Student: The target is a glycoside-hydrolase family GH114 TIM-barrel domain-containing protein.

Target sequence: MSAPTEPPAPQLAVYYGPATAPALATLAAFPRVVVQAPLYTPEQLAALRGGSTHVLAYLSVGEDHPLGDWECRPGSAAYHQQPNAAWPSVVVDAAHPLWHSTLLTRAEQALEHTDGLLLDTLESADPAATLALLRHLRAVFPQAALWANRGFTLWPALPELLRSAPDSGVLFEAFSTHHTPYALHDVAGLAYTAAWLTEVRRSGLAVHALDYADRPELAAAARARAAALNLPTFVSDRALSRPGGWPALEEL

Starting binder: MIYKDASKDKLYEWAEDMAEEYPEFEEAQEFLDWVDNDDPTEEEAREALDELVYDHRRWRLRR

Co-folded model of the target and the binder:
């Protein structure tokens, strides 16, 4: 297997922790970041954007949960389909008008001070209902950048929806590694992600990987595989608690 | 139109959920009363529910 001598620098960070001063300083070095917008003040988000960083707010589309301090009470709403007391999230009825209203309210609040959204949990709910919900979202926010965390069950309709505004793309989560347990995908898993990378690139969308590691060797393996495919990747812990991800091996 | 394929019964059921969860949002009960009293077509009900979702979002944002 032949890999380039130096992996592409990550162009996107994913950080779901609190908006501390050191975190903000680290995030400001990236051209694009994904954050939990409710954890930030408007001034903090403006400071990132003023420094030429595009800010995407996380939005869970097919599942409901209190992550990012959204109003959510799992099991309490008519659109919750399968509440599980052991899980912080619940798959939703994506067609339900209260979920449309809830999601669009959250999107409007998130977009007030950000450039766009990272759309997560796209493969959790019914695909046709999810597509209709995303078309509704795009109709209300025609200029927002939309990044999809995978969303392959929504192909081929999803790329057309994403491309309707500039600066949209795909975050390819778990491109080379998974985290339960932390390891490289097996041969079939690696083939699967390579095949879908080809399909995403055929659509003309920007694509960036997100991978998980708990040790330097796994992070290096994720970066090496992504580099061999000319794909930038952000490598971090499962909790996405590291604003710069795992440190690169390059030093001063 | 968001609800192109939903039956009038399904639209009504959804509006009942809206009225139950948000009793202060009177437009949901008005939709239910309108359907009960006027027996609109499915297309009319779909269009009204589309507007109900838009109104509910705006109402939530202005509370």
């Amino acid at each position: 297997m032949s890999a380039p001598t130096e992996p592409p620098a990550p162009q996107l960070a994913v950080y779901y922790g609190p908006a501390t001063a050191p975190a903000l300083a680290t995030l400001a070095a990236f051209p694009r970041v994904v954050v939990q917008a409710p954890l930030y003040t408007p001034e903090q988000l403006a400071a990132l954007r003023g420094g030429s960083t595009h800010v995407l707010a996380y939005l869970s589309v097919g599942e409901d949960h209190p992550l990012g301090d959204w109003e959510c009470r799992p099991g309490s709403a008519a659109y919750h389909q399968q509440p599980n007391a052991a899980w912080p999230s619940v798959v939703v009825d994506a067609a339900h008008p209260l979920w449309h209203s809830t999601l669009l309210t959250r999107a409007e609040q998130a977009l007030e001070h950000t450039d766009g959204l990272l759309l997560d949990t796209l493969e959790s709910a019914d695909p046709a209902a999810t597509l209709a919900l995303l078309r509704h979202l795009r109709a209300v926010f025609p200029q927002a950048a939309l990044w999809a965390n995978r969303g392959f069950t929504l192909w081929p309709a999803l790329p057309e929806l994403l491309r309707s505004a500039p600066d949209s793309g795909v975050l390819f989560e778990a491109f080379s590694t998974h985290h339960t347990p932390y390891a490289l995908h097996d041969v079939a898993g690696l083939a699967y992600t390579a095949a879908w990378l080809t399909e995403v690139r055929r659509s003309g969308l920007a694509v960036h990987a997100l991978d998980y590691a708990d040790r330097p060797e796994l992070a290096a393996a994720a970066r090496a595989r992504a580099a061999a495919l000319n794909l930038p990747t952000f490598v971090s812990d499962r909790a996405l608690s590291r604003p710069g991800g795992w440190p690169a091996l390059e030093e001063l | 139109m968001i609800y192109k394929d939903a039956s009038k019964d399904k639209l009504y059921e959804w509006a009942e959920d809206m009225a139950e969860e948000y009793p202060e949002f009177e437009e949901a009960q008005e939709f239910l009363d309108w359907v009960d009293n006027d027996d609109p077509t499915e297309e009319e009900a779909r269009e009204a529910l589309d507007e109900l979702v838009y109104d509910h979002r705006r109402w939530r944002l202005r509370r």

Tutor: Every structure and binding effect here is computed, and none is measured.

Student: Does changing the binder's methionine 18 to isoleucine and arginine 60 to asparagine strengthen binding?

Tutor: No, predicted binding gets far weaker. In the starting design, Met18 rests against the target's Pro97 and Leu98, and Arg60 hydrogen-bonds to its Thr102. The variant cannot be placed reliably, and neither change can be blamed alone. The starting design remains the baseline.

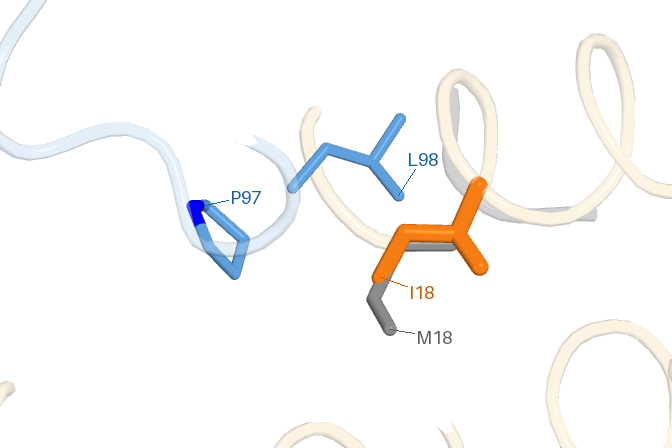
Methionine 18 to isoleucine beside Pro97 and Leu98, with the old side chain gray, the new one orange and target residues blue. In every panel, a dashed line is a polar contact in that particular model; the text goes by what most predictions agree on, which may be fewer bonds.

Student: If we swap leucine 49 to proline, does the binder hold on any differently?

Tutor: Yes, it is predicted to lose much of its hold. Leu49, in the binder's third helix, only grazes target Pro97, yet the variant has no dependable bound position. Proline probably disrupts that helix.

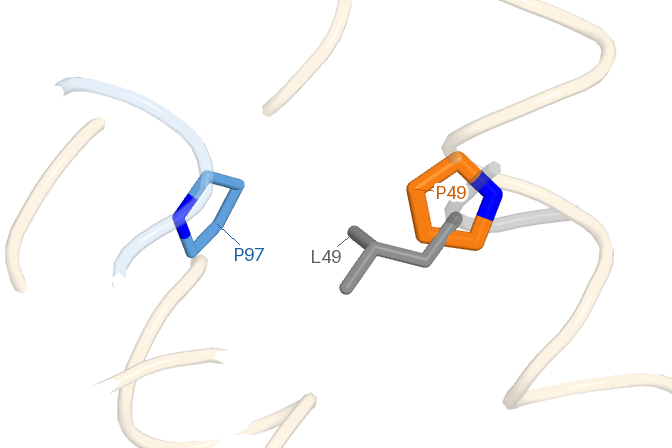
Leucine 49 to proline near target Pro97, overlaid on the baseline pose.

Student: Tell me if tyrosine 3 to phenylalanine with arginine 60 to histidine compromises binding.

Tutor: It doesn't; it strengthens predicted binding, making this the baseline. Binder loop residue Tyr3 touches target Pro97 and hydrogen-bonds to the Ala95 backbone. Phe3, lacking the hydroxyl, lies against Pro97 and His100. The binder's His60 loses the bond to target Thr102 and just brushes Thr105, while its Leu49 settles onto target Pro97.

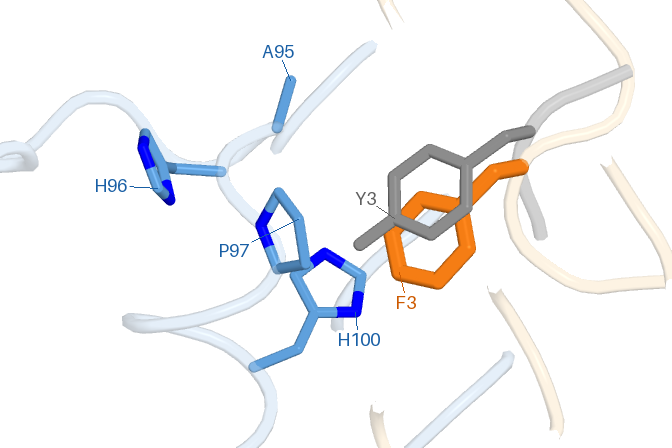
Tyrosine 3 to phenylalanine beside target Ala95, His96, Pro97 and His100.

Student: Briefly: aspartate 17 to glycine plus leucine 49 to alanine, and binding?

Tutor: Greatly impaired, in the prediction, with no reliable placement. In the baseline, Asp17 touches target Ala78 and hydrogen-bonds to His96, while the binder's Leu49 meets target Pro97. Both changes remove contacting atoms, and glycine may also loosen the first helix.

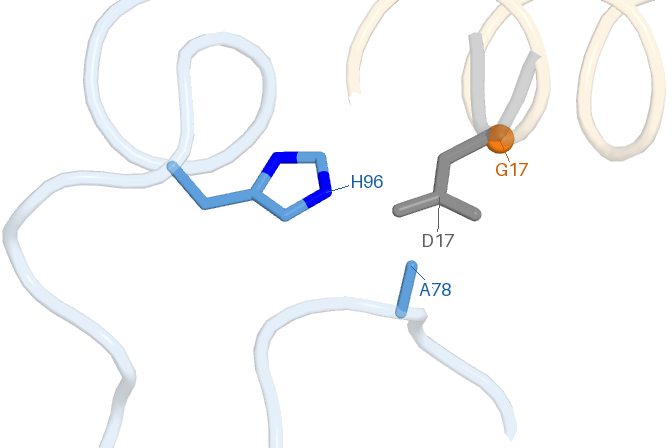
Aspartate 17 to glycine near target Ala78 and His96, overlaid on the baseline pose.

Student: Does aspartate 33 to glutamate strengthen binding?

Tutor: No, modelled binding gets far weaker, and no trustworthy complex emerges. Asp33 sits in the binder's second helix without a lasting target contact, so the contacts don't explain this.

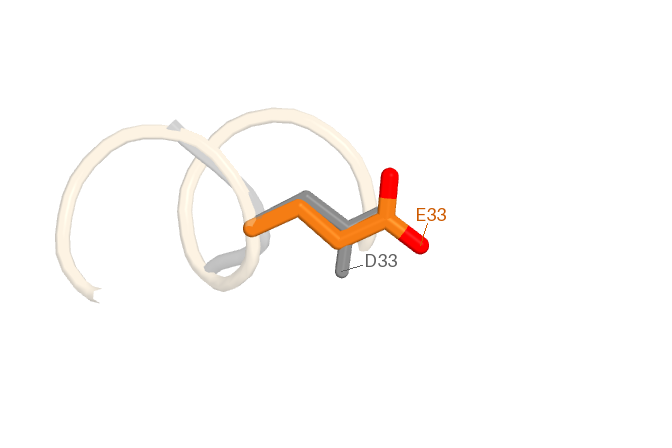
Aspartate 33 to glutamate, with no target residue close enough to show.

Student: If we swap aspartate 50 to glutamate, does the hold change?

Tutor: Yes, the predicted hold is much poorer, and the binder's position becomes uncertain. Its Asp50, in the third helix, has no consistent partner on the target, so again the cause is unclear.

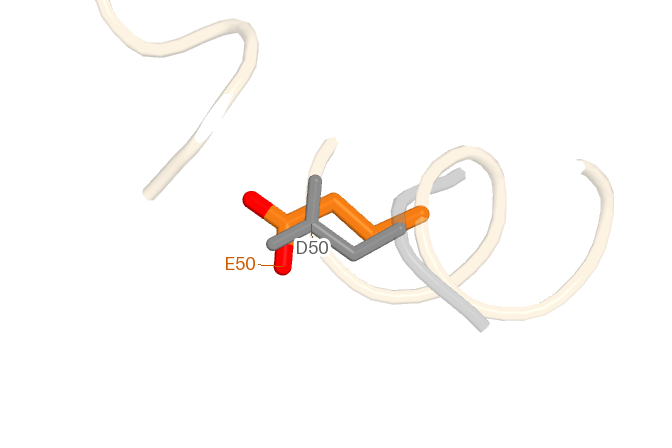
Aspartate 50 to glutamate, with no target residue near enough to draw.

Student: Tell me if isoleucine 2 to threonine with arginine 57 to methionine compromises binding.

Tutor: Yes, predicted binding is badly compromised. The baseline's Ile2 leans on target His136, and its Arg57 lies along target Leu104 and Thr105, forming a salt bridge with Glu108. The variant has no credible placement, and the two effects can't be separated.

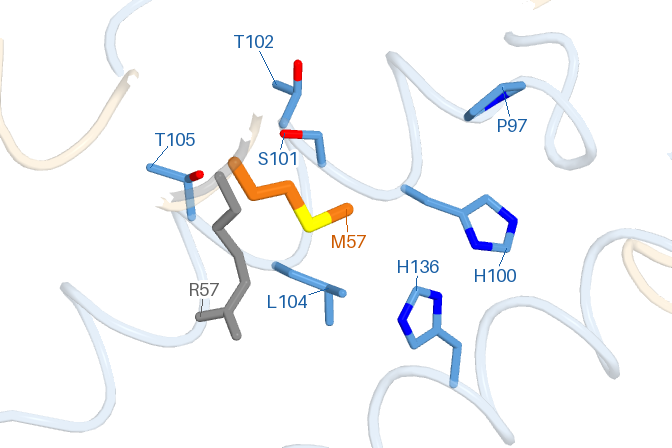
Arginine 57 to methionine near target Ser101, Leu104 and Thr105, overlaid on the baseline pose.

Student: Briefly: isoleucine 2 to valine and binding?

Tutor: It sharply impairs computed binding. Valine is one carbon smaller, but both residues touch target His136, so the contacts don't account for the drop.

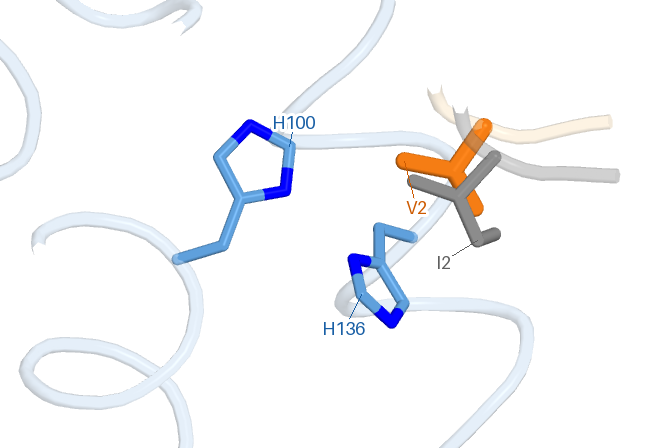
Isoleucine 2 to valine beside target His100 and His136.

Student: Does leucine 49 to methionine with arginine 57 to methionine strengthen binding?

Tutor: Yes, it strengthens predicted binding and becomes the baseline. Met49 keeps the contact with target Pro97. Met57 still covers target Leu104 and Thr105, but the salt bridges from binder positions 57 and 58 to target Glu108 disappear, and binder Met18 leaves Pro97. Flexible nonpolar side chains may suit these patches, though neither change earns the credit alone.

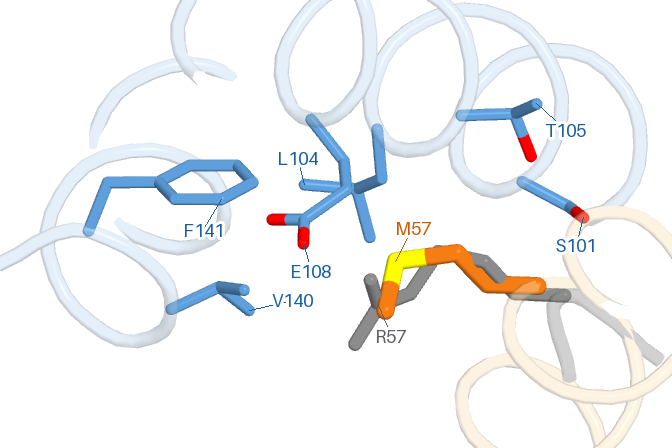
Arginine 57 to methionine among target Leu104, Thr105, Glu108 and Val140.

Student: If we swap aspartate 17 to serine and methionine 49 to glutamate, does the binder hold on differently?

Tutor: Yes, it is expected to lose much of its hold, with no convincing bound arrangement. Serine may be too short to keep aspartate's hydrogen bond to target His96, and glutamate brings a charge where methionine meets the target's nonpolar Pro97.

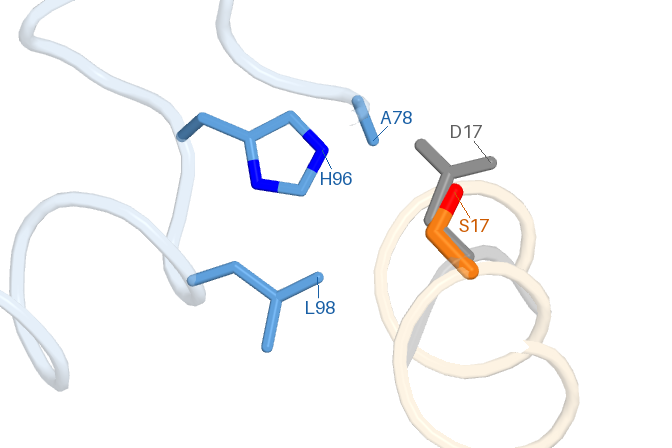
Aspartate 17 to serine near target Ala78, His96 and Leu98.

Student: Tell me if methionine 57 to glutamine with leucine 61 to arginine compromises binding.

Tutor: Yes, modelled binding is compromised. Gln57 stays on target Leu104 and adds hydrogen bonds with Glu108 and, through backbone, Ser101. Binder Leu61 touches target Thr105, Glu108 and Gln109; arginine keeps only Glu108 and adds a salt bridge to Glu112. Both positions leave Thr105, and the polar gains apparently don't repay the lost packing.

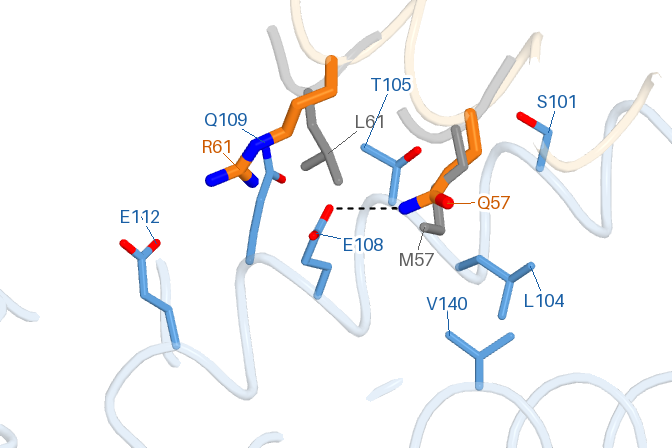
Methionine 57 to glutamine and leucine 61 to arginine near target Leu104, Thr105, Glu108 and Glu112.

Student: Briefly: phenylalanine 3 to tyrosine plus glutamate 21 to arginine, and binding?

Tutor: Predicted binding is heavily impaired. In the baseline, Phe3 sits against target Pro97 and His100, and Glu21 against target Leu98. The variant can't be positioned with confidence, and the restored hydroxyl, the reversed charge or both could be responsible.

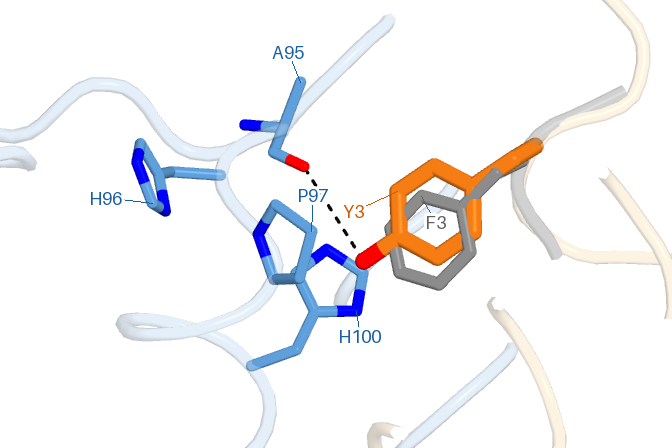
Phenylalanine 3 to tyrosine beside target Ala95, His96, Pro97 and His100.

Student: Does histidine 60 to arginine strengthen binding?

Tutor: Yes, it strengthens computed binding, and the baseline takes it up. His60 rests on target Thr105, whereas arginine touches Thr102 and restores the hydrogen bond there, probably thanks to its reach. This suggests that the binder's Phe3 drove the earlier gain when it arrived alongside His60.

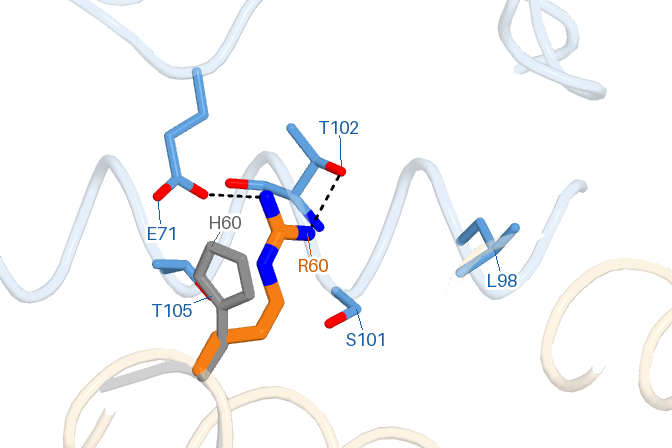
Histidine 60 to arginine near target Ser101, Thr102 and Thr105.

Student: If we swap valine 53 to threonine and leucine 61 to glutamine, is the hold any different?

Tutor: Yes, the predicted hold weakens. Val53 nestles among target Pro97, His100, Ser101 and His136, while the similarly sized but polar threonine keeps only Pro97. Binder Gln61 trades leucine's packing for a hydrogen bond to target Glu108, and binder Met57 slips off target Thr105. Added polarity seems costly at one or both sites.

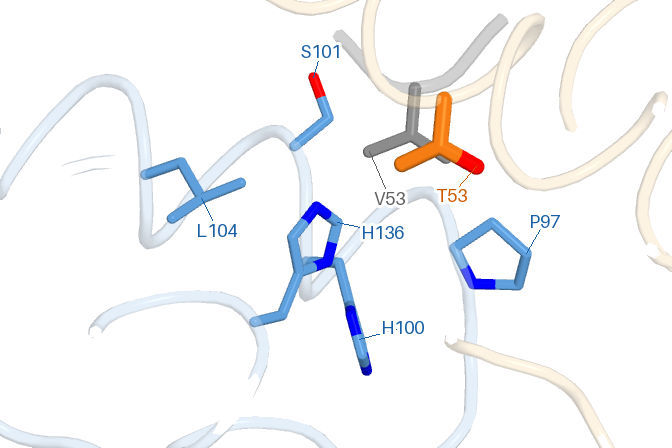
Valine 53 to threonine among target Pro97, His100, Ser101 and His136.

Student: Tell me if aspartate 17 to serine with methionine 49 to isoleucine compromises binding.

Tutor: Yes, severely, according to the prediction. Ile49 still meets target Pro97, but Ser17 loses the hydrogen bond to target His96 and only skims it, Ala78 and Leu98. That points toward the loss of binder Asp17, although isoleucine may contribute.

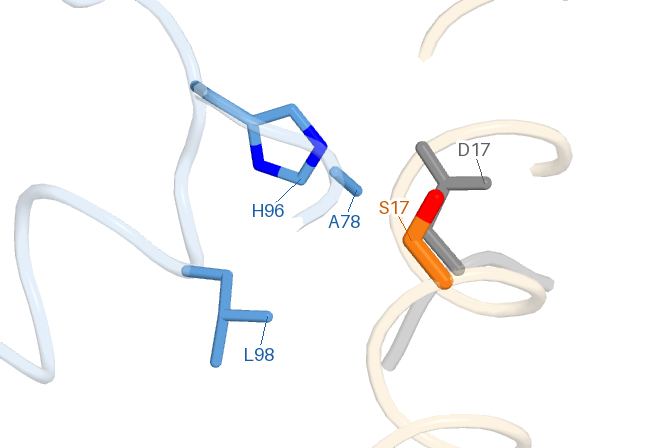
Aspartate 17 to serine beside target Ala78, His96 and Leu98.

Student: Briefly: valine 53 to alanine plus arginine 58 to glutamine, and binding?

Tutor: The pair greatly impairs modelled binding. Alanine scarcely reaches target Pro97, Ser101 and His136, and loses His100. Binder position 58 has no persistent target contact before or after, so the space vacated by valine is the likelier cause, though neighboring contacts also shift.

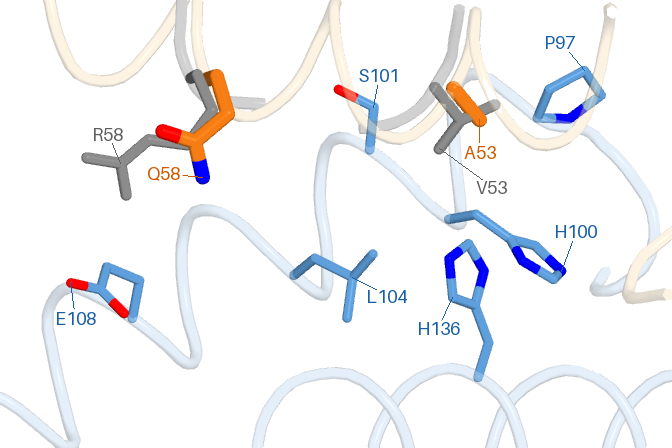
Valine 53 to alanine and arginine 58 to glutamine, with target Pro97, His100, Ser101, Glu108 and His136.

Student: Does isoleucine 2 to valine strengthen binding on this baseline?

Tutor: No, predicted binding stays about the same, and Ile2 is kept. Either residue touches target His136. The same change is very harmful on an earlier baseline, so its effect may depend on the surrounding sequence.

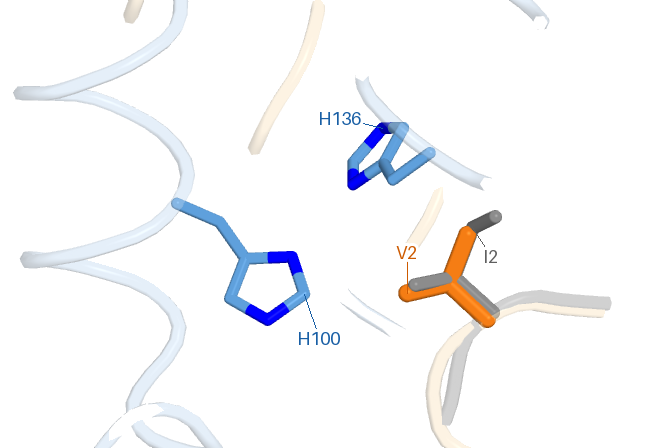
Isoleucine 2 to valine near target His100 and His136.

Student: Which design comes out best overall?

Tutor: The baseline carrying tyrosine 3 to phenylalanine, leucine 49 to methionine and arginine 57 to methionine, with Arg60 restored. It is predicted to bind far better than the start, with a confidently modelled interface.

Its sequence: MIFKDASKDKLYEWAEDMAEEYPEFEEAQEFLDWVDNDDPTEEEAREAMDELVYDHMRWRLRR

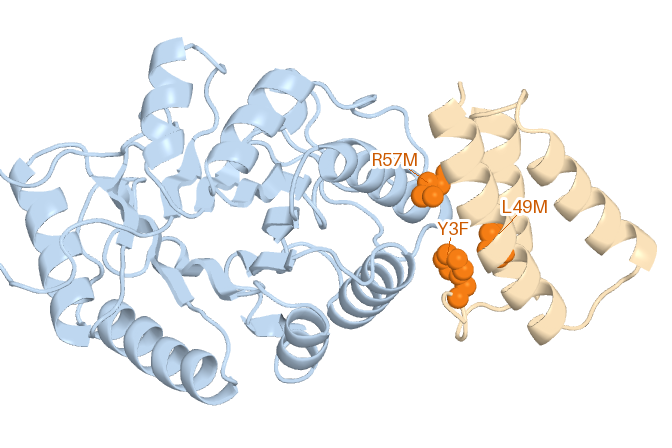
The whole final complex, with the target pale blue, the binder pale orange and side chains that differ from the start as orange spheres.

Student: What does this target want from a binder?

Tutor: The predictions favor nonpolar cover along the target helix running from Pro97 to Gln109. The binder's Phe3, Trp14, Met49 and Val53 surround target Pro97, while its Met18, Glu21 and Tyr22 meet target Leu98. Farther along, binder Met57 covers target Leu104, Thr105 and Val140, and binder Leu61 extends the packing to target Gln109. To one side, the binder's Ile2 and Val53 touch target His136.

They also favor keeping a few hydrogen bonds: binder Arg60 to target Thr102, which a single change supports, and binder Asp17 to target His96, supported only by paired changes. Binder His56 bonds to target Ser101 but is never varied.

The predictions argue against proline in the third helix and, through paired changes, against shrinking binder positions 17 or 53 or trading the packing at 53, 57 and 61 for polar contacts. Even aspartate to glutamate outside the contact surface can fare badly, so a conservative change is not automatically safe.